Design review of a minibinder for a Comamonadaceae GAF domain-containing protein

The target, a GAF domain-containing protein from Comamonadaceae, or possibly one domain of it: MLVATSDSADPDLPAAVPEVLKLLRTRLGMDVAFVSQIANGRRTFMAVDNAPDFTLLQAGMSDPVEESWCQRVVEGRLPERMQDAAAYIASGKAPDPGFPIGTHLSTPVRLSGGAIYGTLCCFSRSICVDADIDRLRYTASLLAARLAPTDLGH

The 63-residue starting binder: MKEIIKKLRDIMDDLVMEMGKILENTEGGDPEARKIFKRLFKIFRKLLKIVKKLEKEIEEEKQ

Co-folded model of the target and the binder:
Amino acid sequence: MLVATSDSADPDLPAAVPEVLKLLRTRLGMDVAFVSQIANGRRTFMAVDNAPDFTLLQAGMSDPVEESWCQRVVEGRLPERMQDAAAYIASGKAPDPGFPIGTHLSTPVRLSGGAIYGTLCCFSRSICVDADIDRLRYTASLLAARLAPTDLGH
Amino acid sequence: MKEIIKKLRDIMDDLVMEMGKILENTEGGDPEARKIFKRLFKIFRKLLKIVKKLEKEIEEEKQ
């Protein structure tokens, strides 16, 4: 039966992403959570949740992908879990972001079929011992499912 | 009202983790796992709507 469902272009899909980021960030006790898209040589912040006292990033901001930590994580040149990101900056493995950063978590958002949409990231200004990368990975799987084949983005 | 919102957010967090686990364990091809995922996501959307209503009421009380 071809049912004309009420869920074509479901208006709750975009609203759910910021709330999922808020849940993730507050559970991890961190300062920023965001989803970025990697496309056309750029990293674009598609959704961001900031702690109330730290509003560095906003959705719609963009930078060249080669300046991003996102691309390095996707390529395996930075680990998904950097408990002390300053050490990676000091060694030259990660570009200096221009602000203090402690713990940084990042995982690829992989669509079905294997295409990389971008990354899900969460970080804090201070070091967070035992930051739970598995929560980030489970959340990325949920986001990827909502970005399934209809969002393969051409 | 803040305590209720916190409890609802805790439930929503549990749902996100369980949905993520289902998706990782099935590679997206298992029809039964997809049915469970769809049911859980529908519940999550309902909770989200309730939480957003309650948060709006708190913001209106600030006026």

The site is mostly helical. Target Val20, Leu23, Tyr138, Leu142 and Ala145 form a hydrophobic patch, bordered by basic Arg27, Arg135 and Arg146 and acidic Asp10, Asp12 and Glu19. The binder covers it with two helices. All structures and effects on binding described here are computed, not measured.

The first step, V16I in binder helix 1, is predicted to be neutral. Isoleucine keeps valine's contacts with target Thr139 and Leu142 and also reaches Val20 and Leu23. The extra hydrophobic contact brings no evident benefit, and the binder keeps Val16.

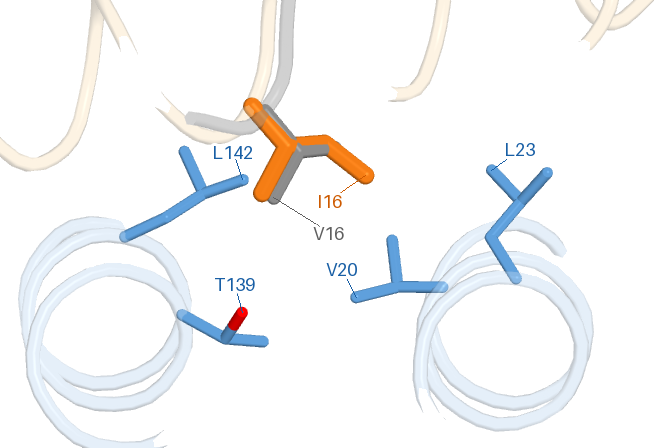
V16I, with the old side chain in gray, the new one in orange, and target Val20, Leu23, Thr139 and Leu142 in blue. In every panel, a dashed line is a polar contact in that particular model; a bond that most other predictions lack is treated as absent in the text.

G20V, one turn along, is predicted to weaken binding greatly. Glycine only grazes target Tyr138 and Ser141, and with valine the binder cannot be placed reliably. The helix probably lies too close to the target here to admit a branched side chain, so glycine stays.

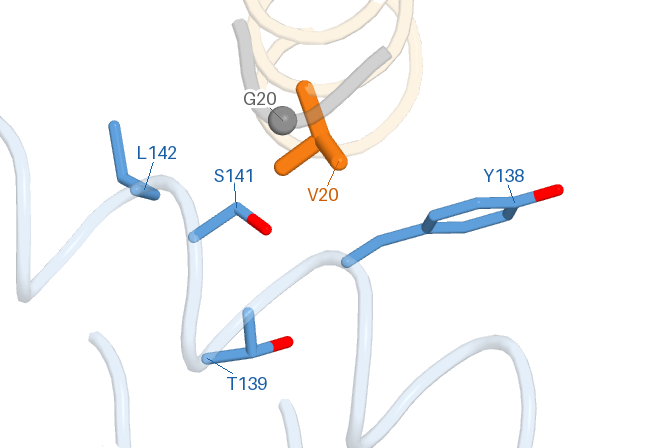
G20V beside target Tyr138, Thr139, Ser141 and Leu142.

The next step combines F37Y, F44L and L48K in helix 2, and the predicted effect is strongly negative. Binder Phe37 originally meets target Leu142 and Ala145, binder Phe44 covers target Val20 and Leu23, and binder Leu48 rests against target Ala16 and Glu19. The variant yields no dependable complex and is dropped. Added polarity or lost hydrophobic bulk could be responsible, but no edit can be singled out.

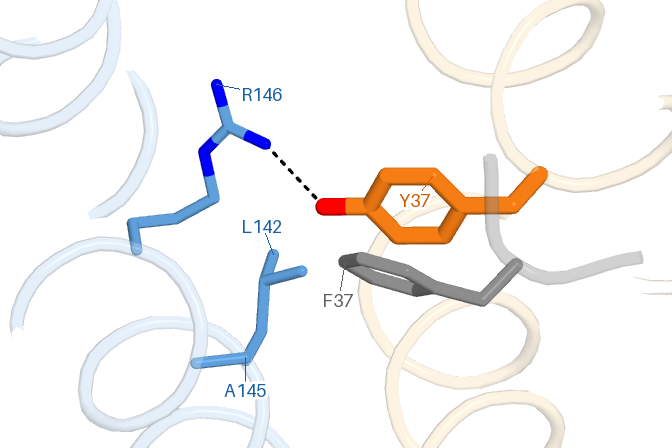
F37Y with target Leu142, Ala145 and Arg146.

K49R, in helix 2, leaves predicted binding about the same. Either positive side chain forms a salt bridge with target Asp12, which suggests that the two serve equally well. Lysine is retained.

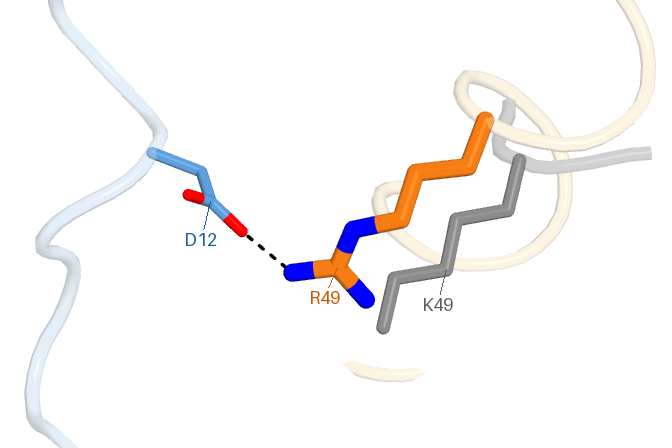
K49R and target Asp12.

With F37L, the predicted effect is neutral. Leucine gives up the ring's contacts with target Leu142 and Ala145 and makes no lasting ones of its own, so those contacts seem to contribute little. The edit is not kept.

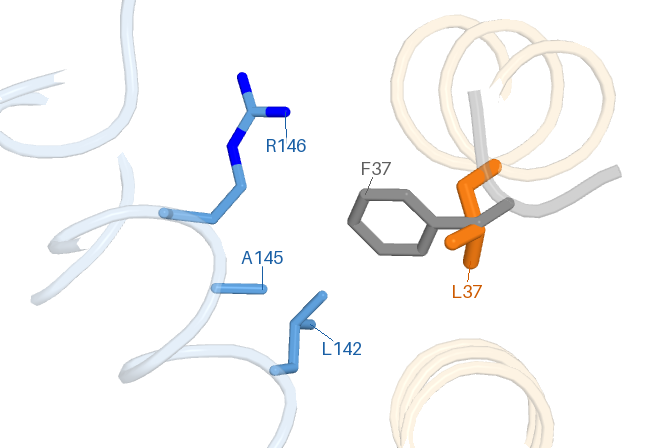
F37L near target Leu142, Ala145 and Arg146.

D13L and K21F together, in helix 1, are predicted to be highly deleterious. Binder Asp13 forms salt bridges with target Arg27 and Arg135, while binder Lys21 lies against target Tyr138. After the edits no reliable binding mode emerges, and both are discarded. Depriving two arginines of their acidic partner is a plausible cause, though the new phenylalanine may contribute.

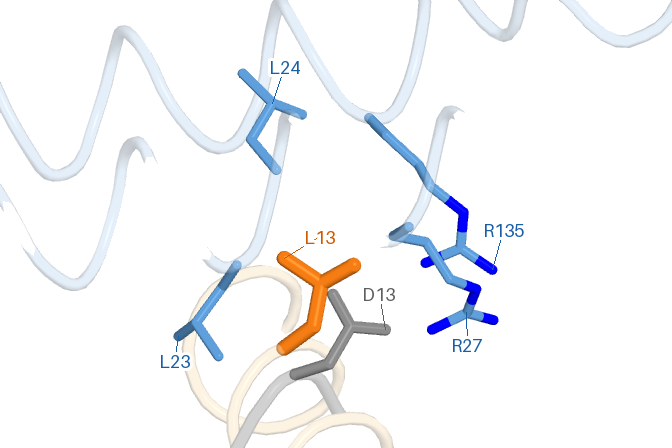
D13L among target Leu23, Leu24, Arg27 and Arg135.

With D13Y, G20F and R45H, the modelled interface deteriorates sharply. This step removes the same aspartate, puts a ring in place of the glycine, and replaces the arginine that pairs with target Asp10. The binder's placement becomes uncertain, so new contacts cannot be read. G20V hints that crowding alone could suffice, and none of the three is kept.

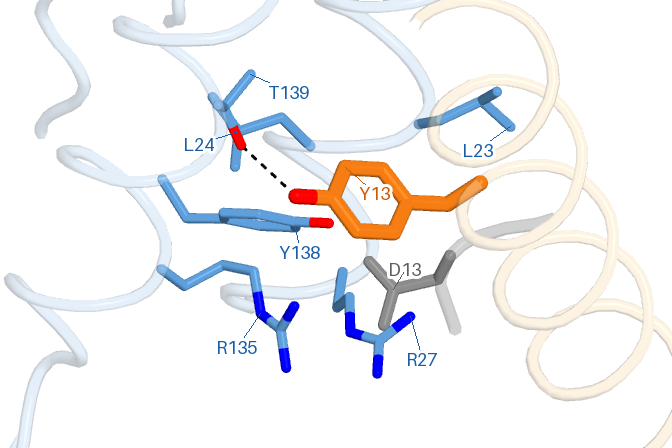
D13Y with target Leu23, Arg27, Arg135, Tyr138 and their neighbours.

L23Q, late in binder helix 1, is predicted to be neutral. Glutamine lies against target Ser141 and Ala145 as leucine does, suggesting that this spot tolerates a polar group. The binder retains leucine.

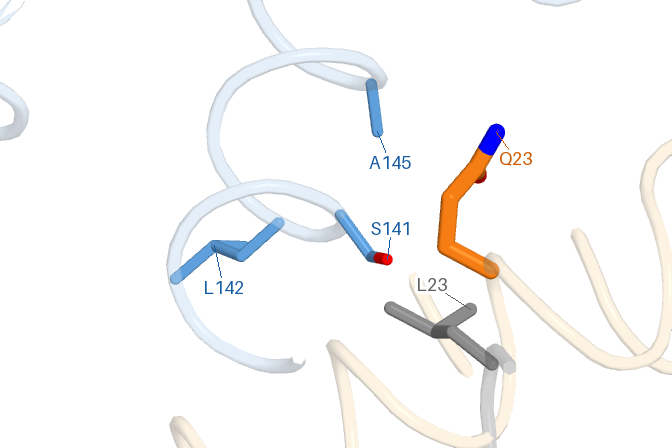
L23Q beside target Ser141, Leu142 and Ala145.

F41W, in helix 2, is predicted to strengthen binding. Phenylalanine contacts target Leu13 and Arg146. Tryptophan keeps both, extends to target Ala16 and Leu142, and forms a hydrogen bond with target Asp10. The indole probably fills this space more fully while offering its NH to the acidic border. This becomes the best design so far.

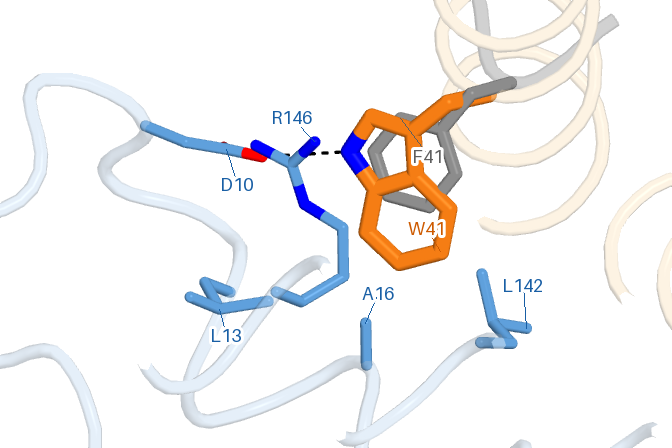
F41W among target Asp10, Leu13, Ala16, Leu142 and Arg146.

M19Y, in helix 1, has a large negative predicted effect. Methionine rests on target Leu142, whereas tyrosine leaves no trustworthy model of the complex. A rigid ring with a hydroxyl may not fit where the flexible, nonpolar chain does, and methionine stays.

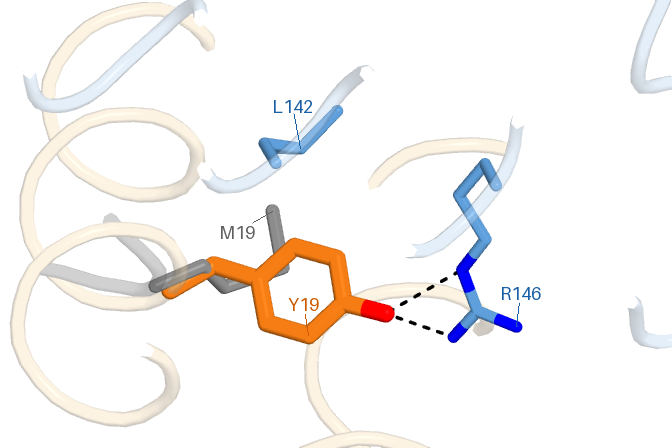
M19Y near target Leu142 and Arg146.

With R9K and E24T, both in helix 1, the modelled interface improves. Binder Lys9 keeps arginine's contact with target Leu23 but lacks its salt bridge to target Glu19. Binder Thr24 still touches target Tyr138 and makes a hydrogen bond to target Ser141, which glutamate makes in the starting model but not after F41W. A shorter side chain may hold that bond more steadily, although neither edit is tested alone. Both are carried forward.

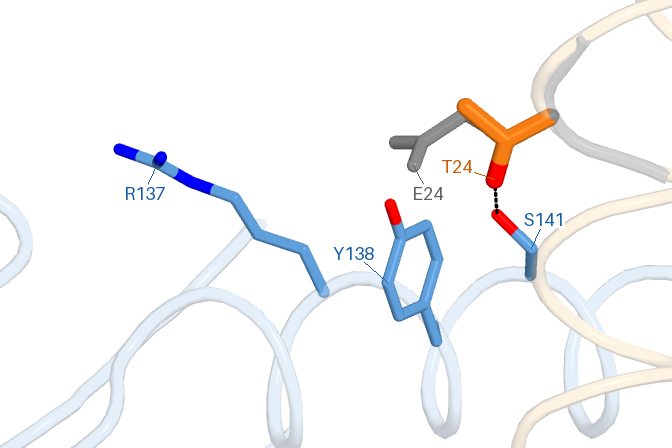
E24T with target Arg137, Tyr138 and Ser141.

K9M with D13N is predicted to weaken binding. Methionine preserves the contact with target Leu23. Asparagine still touches target Arg27 and gains a hydrogen bond to the backbone of target Leu23, but the salt bridges to target Arg27 and Arg135 disappear. Losing them is the likelier explanation, though the edits are not separated, and neither is kept.

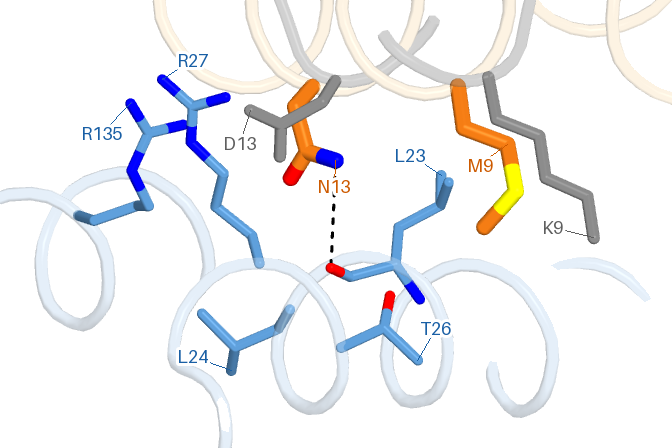
D13N and K9M with target Leu23, Leu24, Thr26, Arg27 and Arg135.

K52R, in helix 2, is predicted to be deleterious. Lysine forms a salt bridge with target Glu19, which arginine scarcely contacts, and binder Arg45 also loses touch with target Ala16. Keeping the charge apparently does not preserve the geometry of the pairing. The best design so far is unchanged.

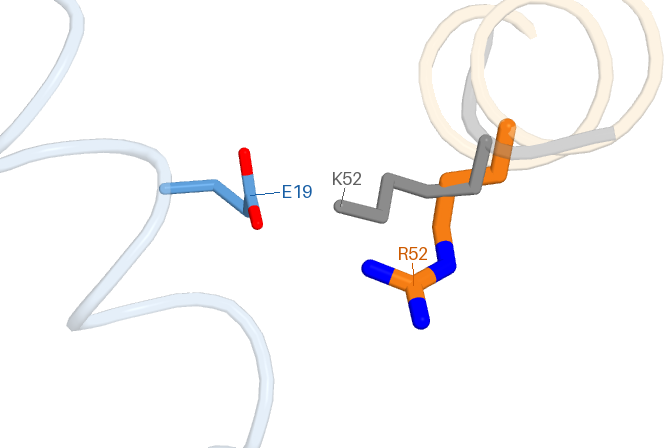
K52R and target Glu19.

The next step joins F37V, R45I and K52R in helix 2, and the predicted effect is positive. Binder Val37 only brushes target Leu142, giving up most of the ring's contacts. Binder Ile45 lies against target Asp12 without arginine's salt bridges to target Asp10 and Asp12. Binder Arg52 trades lysine's bridge to target Glu19 for a hydrogen bond to the backbone of target Ala15.

Elsewhere, binder Lys9 now pairs with target Glu19 and binder Leu23 reaches target Leu142, while binder Lys49 loses its bridge to target Asp12. These mixed changes do not clearly explain the gain. Since K52R alone is unfavorable, its companions may either alter or outweigh its effect. All three enter the best design so far.

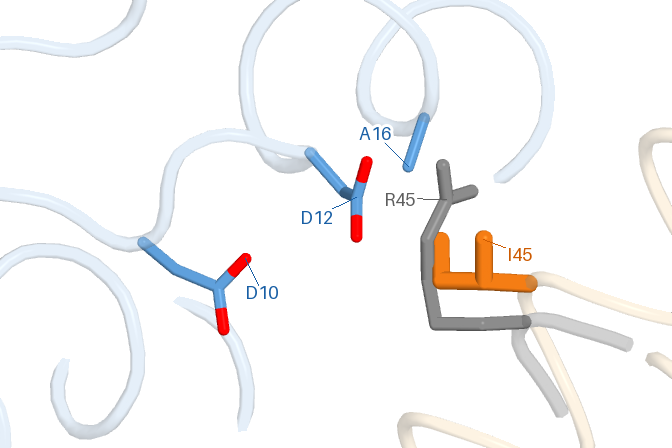
R45I beside target Asp10, Asp12 and Ala16.

V16I, G28K and K38E together are predicted to be neutral. Binder Ile16 adds a contact with target Val20, and binder position 28, in the loop, remains without a steady partner. In helix 2, binder Glu38 forms a salt bridge with target Arg146 but also approaches the like-charged target Asp10, and binder Phe44 loses contact with target Leu23. Gains and losses may cancel, and the edits are set aside.

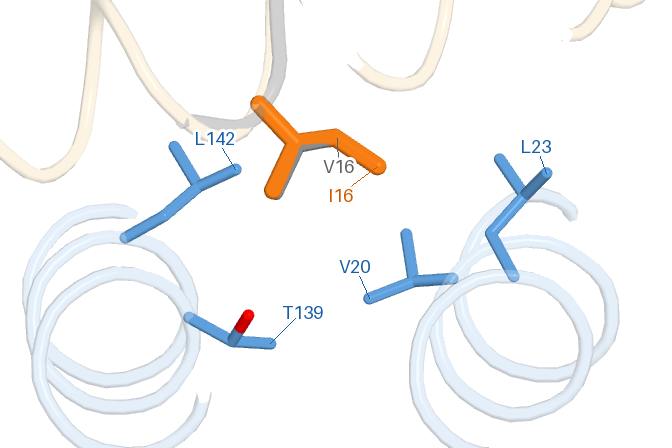
V16I with target Val20, Leu23, Thr139 and Leu142.

K38E alone makes no appreciable difference to predicted binding. Lysine hardly reaches target Arg146, whereas glutamate pairs with it. The bridge may only repay the cost of taking the charges out of water, and the edit is not adopted.

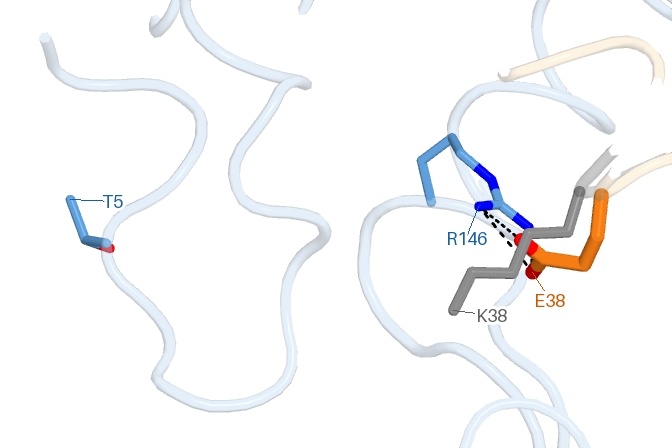
K38E near target Thr5 and Arg146.

The best design overall carries R9K, E24T, F37V, F41W, R45I and K52R. Its interface is modelled with confidence, and it is predicted to bind far better than the starting binder.

The final sequence: MKEIIKKLKDIMDDLVMEMGKILTNTEGGDPEARKIVKRLWKIFIKLLKIVRKLEKEIEEEKQ

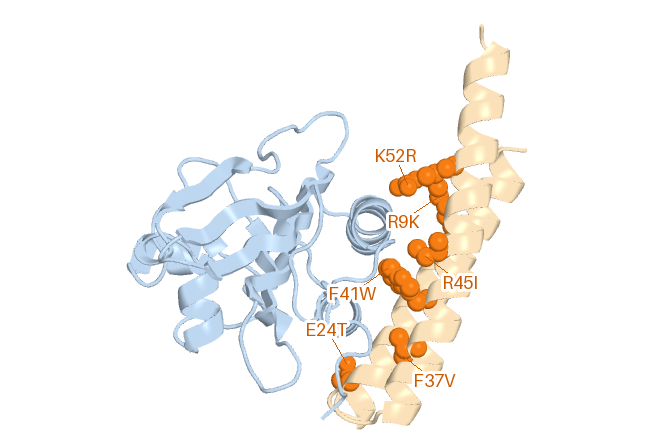
The final complex, with the target in pale blue, the binder in pale orange, and side chains that differ from the start as orange spheres.

For this target, the predictions favor a hydrophobic centre with well-placed polar partners around it. The clearest preference is for tryptophan at binder position 41, spanning target Leu13, Ala16, Leu142 and Arg146 and hydrogen bonding to target Asp10. Binder Val16 and Met19 cover target Leu142, while binder Met17 and Lys21 meet target Tyr138. Binder Phe44 and Leu48 extend the nonpolar face, though neither is tested alone. Binder Asp10 and Asp13 supply negative charge to target Arg27, with the latter also engaging target Arg135, and every combination replacing binder Asp13 fares worse. Binder Lys9 with Thr24, and Val37 with Ile45 and Arg52, are favored as sets.

The predictions argue against bulk at binder Gly20, tyrosine at binder position 19, and K52R by itself. Binder position 37 does not appear to need a ring, and positions 16, 23 and 49 tolerate isoleucine, glutamine and arginine respectively. An added contact or salt bridge, as with V16I or K38E, does not by itself strengthen predicted binding.